Substitutions in a minibinder against a HicB-like antitoxin

The target is a protein from Lactobacillales that contains a HicB-like antitoxin domain. Its binding site comprises an exposed strand edge, the adjoining sheet face, a neighboring helix and nearby loops.

Target sequence: MVLYYAIFNPEGPQFNVSFPDLPELFTSGKNMTDALHMAKDALEGYLLWLEDENEPFPPTSEYDEISLSKGDLLIPIEANLEVARLKENTKMIKKTLTIPNYVNALAEKEGINFSQTLTEVLKEKLQIR

Starting binder, 77 residues: MKREDREKMTPEEKEVAKRVANRVLRESIENGGDLQHWIIYGAEVDGDDITLFFMAKDDKGWHPTHITLSEEEILAD

Folding the sequences together gives this model.
Amino acid sequence: MVLYYAIFNPEGPQFNVSFPDLPELFTSGKNMTDALHMAKDALEGYLLWLEDENEPFPPTSEYDEISLSKGDLLIPIEANLEVARLKENTKMIKKTLTIPNYVNALAEKEGINFSQTLTEVLKEKLQIR
Amino acid sequence: MKREDREKMTPEEKEVAKRVANRVLRESIENGGDLQHWIIYGAEVDGDDITLFFMAKDDKGWHPTHITLSEEEILAD
């Protein structure tokens, strides 16, 4: 896990996102929840790019070393590069499973998508998105 | 282009790049575009024009691109 602070600059309902320690990296979000997601994704993509170029990661500033303009927010963003690297592989994998017969019958009757349901629960248990 | 080439940017070029990056990202949101992130890695001055080089992220991944701005466009924003 690697952490960098982001500055969220509100502009109407949207946020401009920058990173003081990564001055070349920019993103934005249409609201706070989106900005948090975009900041994490941008940070992970940038750091993977540095790894691919064999470049060192810039040092992380402490929260009290960063100057904020009026109205801006300082948000800590954590990167999980191991998970981010795995996500670059979008290949789907087949798994053969067994489940109780009555569960299968009820799930089929309800029209439940087994693959989607399994993926969503696994992501939740792994705390990924 | 390498990261060391980015370190050649002047403070003024970096400020222009920041304004341009924020504007383009805002416009993408407003217009329903798919631009997600920018990494600014260089600038080149040719007469009164500046060309900004960046890696842009969209649903298809990261790809290099550039924007050329005239002196008038730089001063307008």

All structures and changes in binding described here are computed from modelled interfaces rather than measured. Each variant is made from, and compared with, the best design so far, called the parent.

The first substitution, p.Lys2His, changes a binder loop residue that only grazes target Glu53. Predicted affinity is retained, and the parent stays. The histidine brushes target Glu53 and Glu55, apparently too lightly to matter.

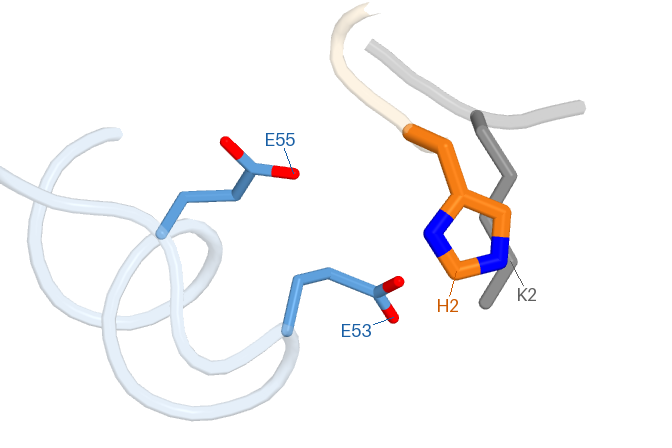
The p.Lys2His site, with the old side chain gray, the new one orange, and target Glu53 and Glu55 blue. Each close-up shows one of several predicted models, with close polar atoms joined by dashes; the text counts only contacts that most of the models share.

The pair p.Arg3Lys and p.Arg6Lys alters the binder's first helix. Both arginines form salt bridges with target Glu24; Arg3 also rests against target Glu55 and Pro58, and Arg6 against target Trp49. Modelled affinity is maintained, leaving the parent in place. Lys3 keeps only the Glu55 contact and Lys6 the salt bridge, so preserving positive charge may suffice in this background.

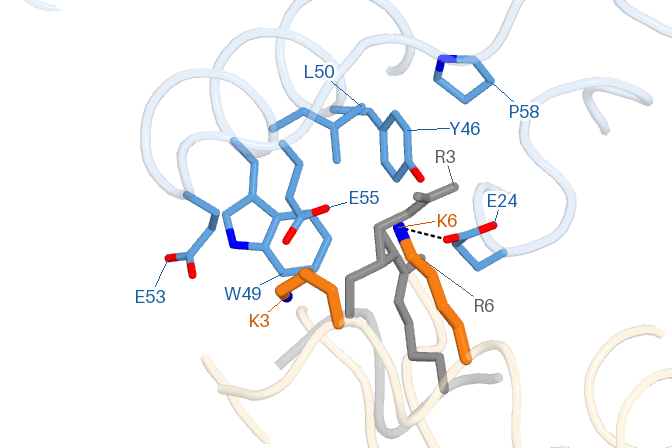
Substitutions p.Arg3Lys and p.Arg6Lys near target Glu24, Trp49, Glu55 and Pro58.

In the binder's first strand, p.His37Leu replaces a histidine that hydrogen-bonds to target Thr27, Asp41 and the Ala42 backbone, and lies against target Met38. Relative to the parent, this variant is predicted to bind far worse. Leucine makes only a backbone hydrogen bond with target Phe26. Elsewhere, binder Asn22 leaves target Asn16, while binder Lys57 gains a salt bridge to target Asp41. The likely cost is that a hydrocarbon side chain cannot satisfy the histidine's polar partners.

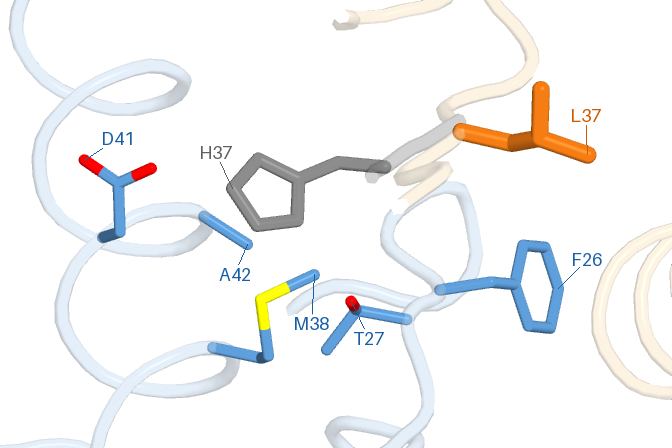
Substitution p.His37Leu among target Phe26, Thr27, Met38, Asp41 and Ala42.

In the binder's second helix, p.Ala21Ile enlarges a residue touching target Phe26. Computed affinity is diminished versus the parent. Isoleucine still meets the ring, and binder Leu25 now reaches target Ser28, but the branched side chain may crowd a space suited to a methyl group.

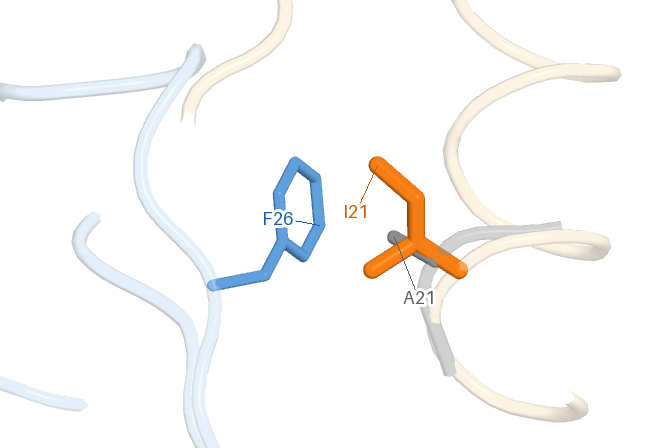
Substitution p.Ala21Ile beside target Phe26.

The substitution p.Ile40Lys changes a first-strand residue that shares a backbone hydrogen bond with target Glu24 and leans on target Phe26. Predicted affinity falls sharply. Lysine keeps the backbone bond but lies against Glu24 instead of Phe26, and binder Lys57 again pairs with target Asp41. Lys40 itself forms no salt bridge, so its charge may be partly buried without compensation.

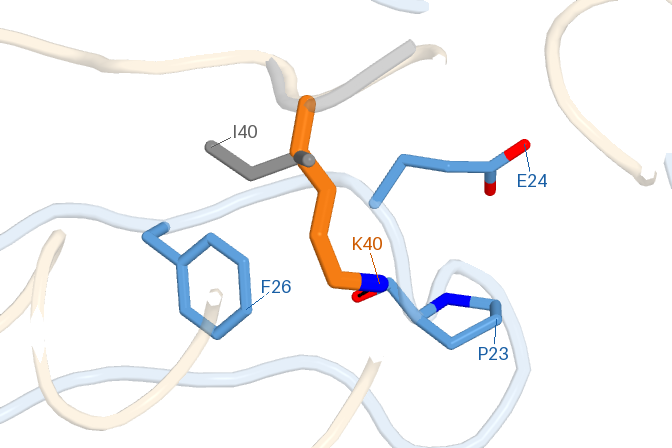
Substitution p.Ile40Lys with target Pro23, Glu24 and Phe26.

Back in the second helix, p.Ile29Asn replaces a side chain resting on target Gln14, Ser28, Gly29 and Lys30. The variant is expected to bind about as well as the parent, which is kept. Asparagine hydrogen-bonds to Gln14 and Ser28 and still touches Lys30, suggesting an even trade of packing for polar contacts.

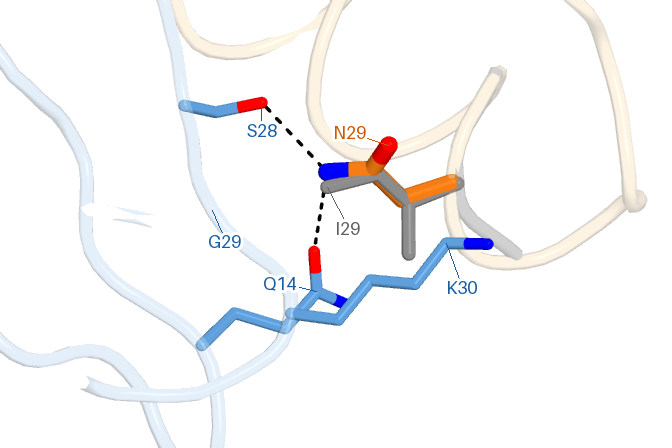
Substitution p.Ile29Asn with target Gln14, Ser28, Gly29 and Lys30.

With p.Ile39Thr, the change falls on a first-strand residue nestled among target Glu24, Leu25, Tyr46 and Trp49. Predicted affinity is greatly diminished. No reliable bound arrangement emerges, so new contacts cannot be assigned. Threonine retains the branched shape but is probably too small and polar for this largely hydrophobic pocket.

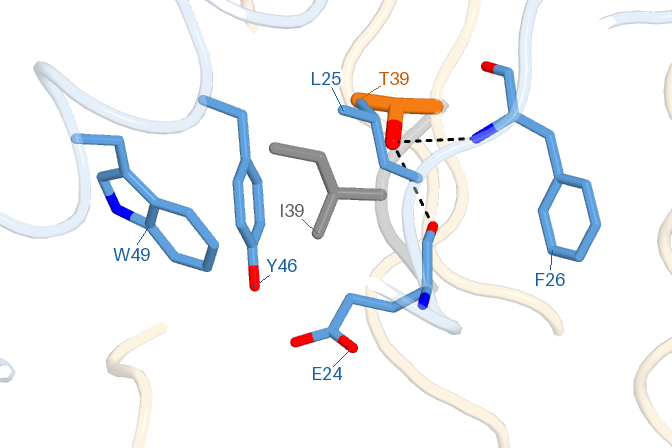
Substitution p.Ile39Thr with target Glu24, Leu25, Phe26, Tyr46 and Trp49.

Next door, p.Trp38Met alters a binder residue whose backbone hydrogen-bonds to that of target Phe26. Computed affinity increases greatly, and this variant becomes the parent. The backbone bond persists, binder Ile40 gains contact with target Glu24, and binder Lys57 bridges to target Asp41. That bridge also appears in poorly ranked variants, so it is an unconvincing explanation alone. Flexible methionine may let the strands settle together better than a bulky indole does.

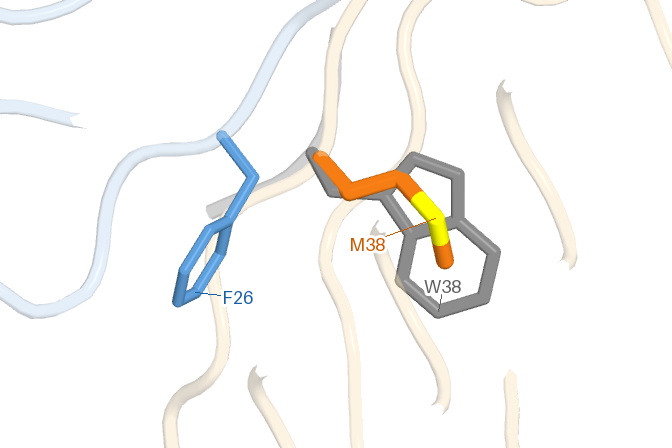
Substitution p.Trp38Met beside target Phe26.

At the same position, p.Met38Tyr puts a ring on the residue paired with target Phe26. Relative to the new parent, it is predicted to bind worse. The backbone bond survives and binder Arg3 gains a salt bridge to target Glu24, but binder Met1 and Lys57 lose their respective contacts with target Trp49 and Asp41. As with tryptophan, aromatic bulk seems to fit less well than methionine.

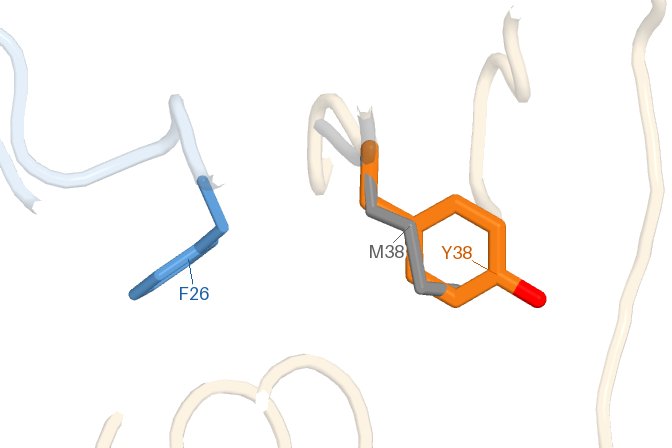
Substitution p.Met38Tyr beside target Phe26.

The next variant combines p.Ile40Ala and p.Asp77Gln. Binder Ile40 touches target Glu24 and Phe26, whereas the terminal Asp77 has no lasting target contact. Predicted affinity is improved, and both substitutions are carried forward. Ala40 keeps just the backbone bond to Glu24, and Gln77 finds no steady partner. A smaller residue may ease strand pairing, although its effect cannot be separated from the removal of a negative charge.

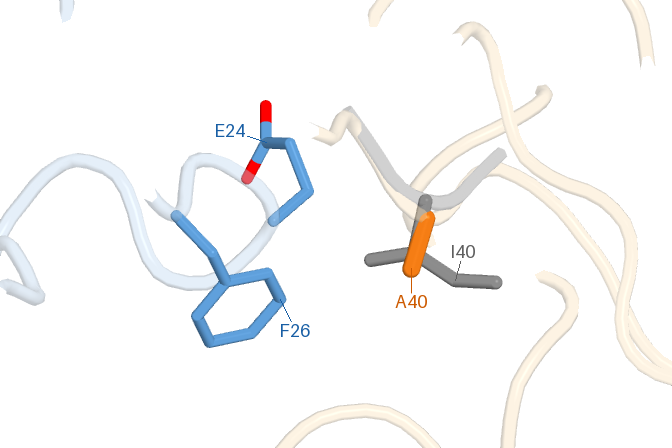
Substitution p.Ile40Ala with target Glu24 and Phe26.

In the first helix, p.Arg6Tyr removes an arginine that, in this parent, forms a salt bridge with target Glu24 and a hydrogen bond with target Tyr46. Modelled affinity increases, making this the new parent. Tyrosine lies against target Pro23 and Glu24, while binder Arg3 gains contact with target Leu50 and Pro58. Aromatic rings often sit well against proline, and the added packing plausibly outweighs the lost polar bonds.

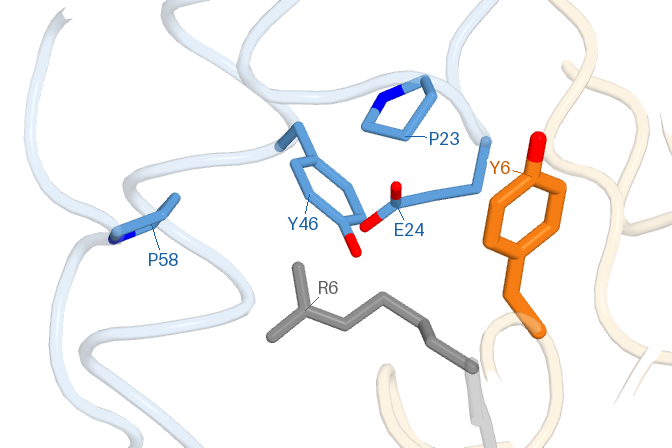
Substitution p.Arg6Tyr with target Pro23, Glu24, Tyr46 and Pro58.

The substitution p.Ile39Leu reshapes the strand side chain now touching target Glu24, Leu25 and Tyr46. Predicted binding is about the same, so the parent stays. Leucine meets the same residues. Set beside the threonine result, this suggests that hydrophobic bulk matters more than where the chain branches.

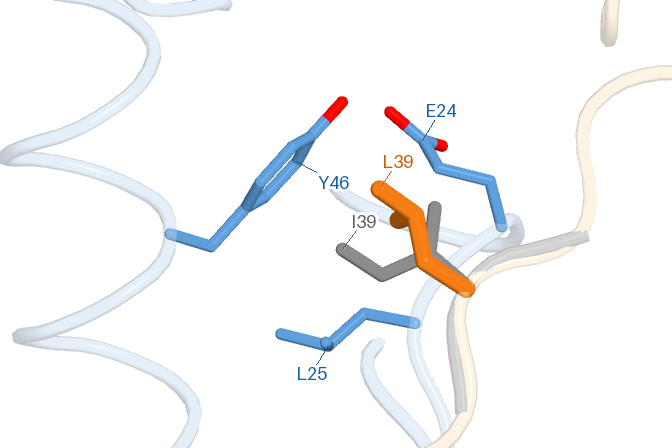
Substitution p.Ile39Leu with target Glu24, Leu25 and Tyr46.

The pair p.Lys2Asp and p.Lys18Arg changes a loop lysine that skims target Trp49 and Glu55 and a second-helix lysine lying on target Phe26. Computed affinity is retained, and neither is adopted. Asp2 only grazes Trp49, Arg18 still covers Phe26, and binder Arg3 gains a hydrogen bond to target Tyr46. Either long side chain at position 18 can presumably offer its hydrocarbon portion to the ring.

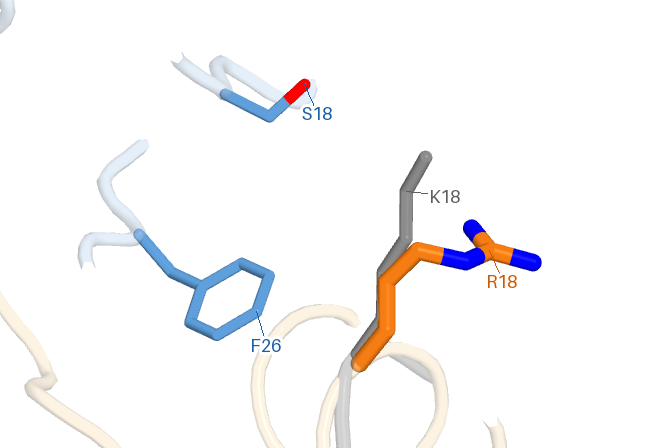
Substitution p.Lys18Arg with target Ser18 and Phe26.

Further along that helix, p.Arg26Lys replaces an arginine that lies against target Glu11 and forms a salt bridge with it. Predicted affinity is maintained, and the parent is unchanged. Lysine keeps the contact without the bridge, which may contribute little because water competes for surface charges.

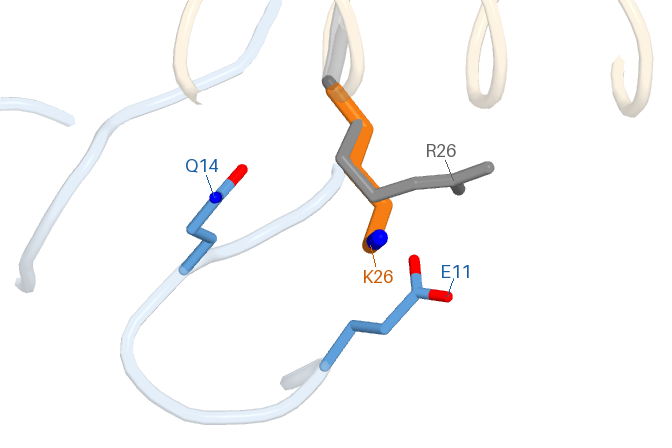
Substitution p.Arg26Lys with target Glu11 and Gln14.

The substitution p.Ala21Glu returns to the small helix residue facing target Phe26. Relative to the parent, the variant is expected to bind worse. Glutamate still touches the ring. Since isoleucine also fares poorly, limited room is the likely shared cause, with charge beside an aromatic surface a possible further cost.

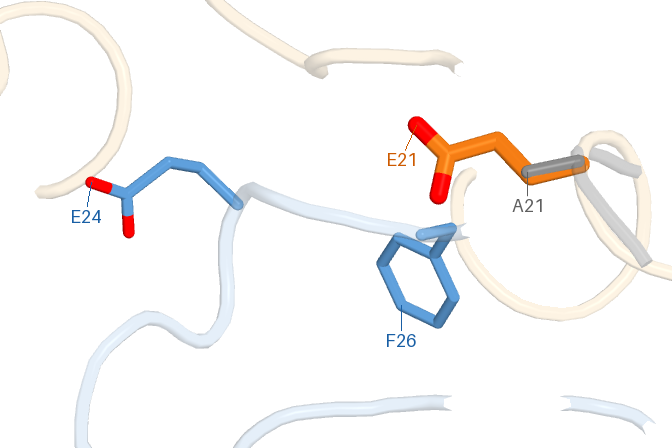
Substitution p.Ala21Glu with target Glu24 and Phe26.

In the binder's second strand, p.Asp49Asn and p.Thr51Ile change residues with no persistent target contact. Modelled affinity is retained, as is the parent. Neither new side chain engages the target, which probably explains the indifference.

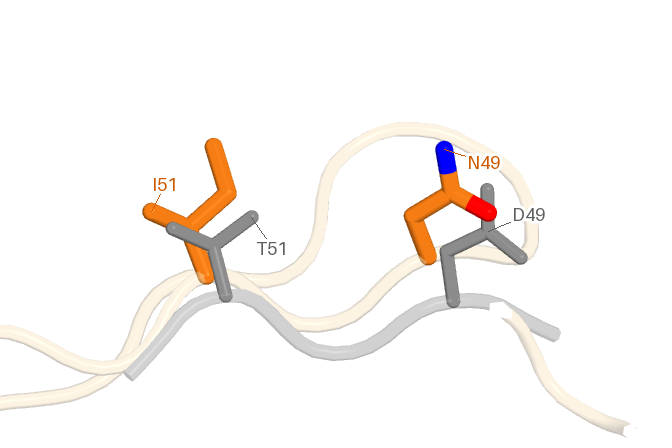
Substitutions p.Asp49Asn and p.Thr51Ile, with no target residue near enough to show.

The pair p.Met1Phe and p.Asn22Tyr changes the binder's first residue, which rests on target Trp49, and a second-helix residue touching target Asn16. Predicted affinity is maintained, and the parent stays. Phe1 keeps the Trp49 contact, while Tyr22 spreads over target Asn16, Ser18 and Phe26 and hydrogen-bonds to Ser18. The contacts do not explain why this broader footprint brings no gain.

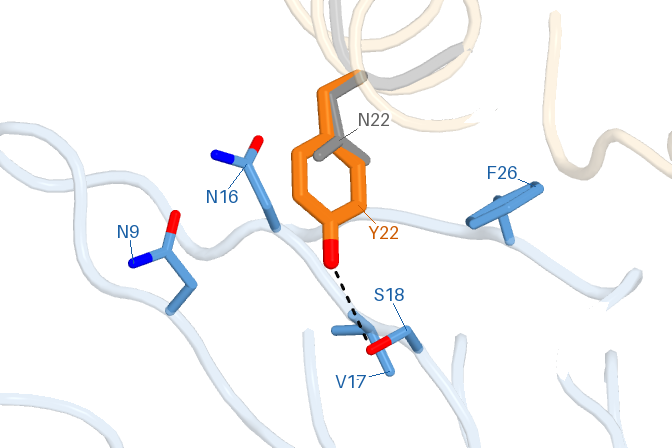
Substitution p.Asn22Tyr near target Asn16, Ser18 and Phe26.

Another variant joins p.Asn22Val, at the helix contact with target Asn16, to p.Met38Gly, at the strand residue paired with target Phe26. It is predicted to bind far worse than the parent, and the binder cannot be placed on the target with confidence. Glycine may loosen the pairing strand, and valine is a poor helix former, but neither substitution is tested alone.

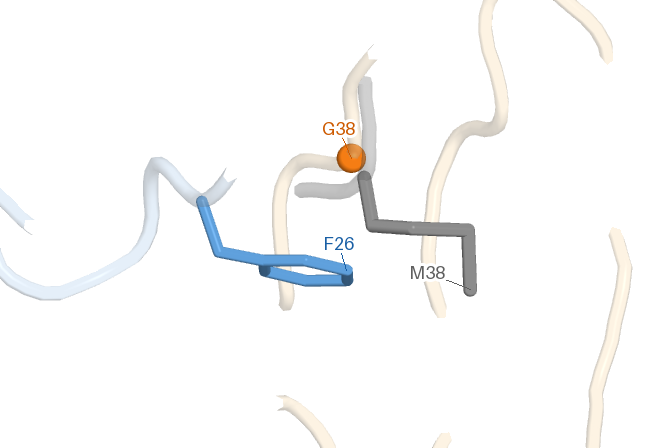
Substitution p.Met38Gly beside target Phe26.

The best design overall carries p.Arg6Tyr, p.Trp38Met, p.Ile40Ala and p.Asp77Gln. It has a confidently modelled interface and is predicted to bind far better than the starting binder.

Final sequence: MKREDYEKMTPEEKEVAKRVANRVLRESIENGGDLQHMIAYGAEVDGDDITLFFMAKDDKGWHPTHITLSEEEILAQ

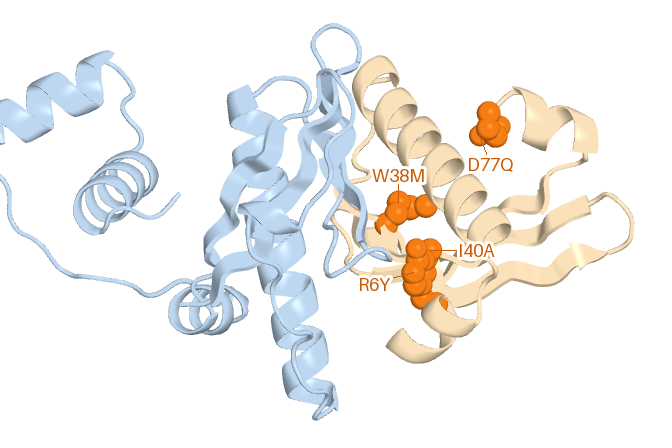
The final complex, with the target pale blue, the binder pale orange, and side chains that differ from the start as orange spheres.

The predictions favor a binder whose residues 36 to 40 pair, through the backbone, with the target segment from Glu24 to Thr27. Along that binder strand, they favor histidine at 37 to hydrogen-bond with target Thr27 and Asp41, methionine at 38, and isoleucine or leucine at 39 against target Leu25 and Tyr46. Alanine appears to suit position 40, though the evidence comes from a double substitution. On the flanking helices, they favor a small Ala21 over target Phe26 and Tyr6 against target Pro23 and Glu24.

Binder positions 1, 2, 3, 18, 22, 26, 29, 49 and 51 each accept a replacement, alone or in a pair, with little predicted effect. The choices to avoid are a purely hydrophobic side chain at 37, aromatic bulk or possibly glycine at 38, a small polar residue at 39, lysine at 40, and larger side chains at 21.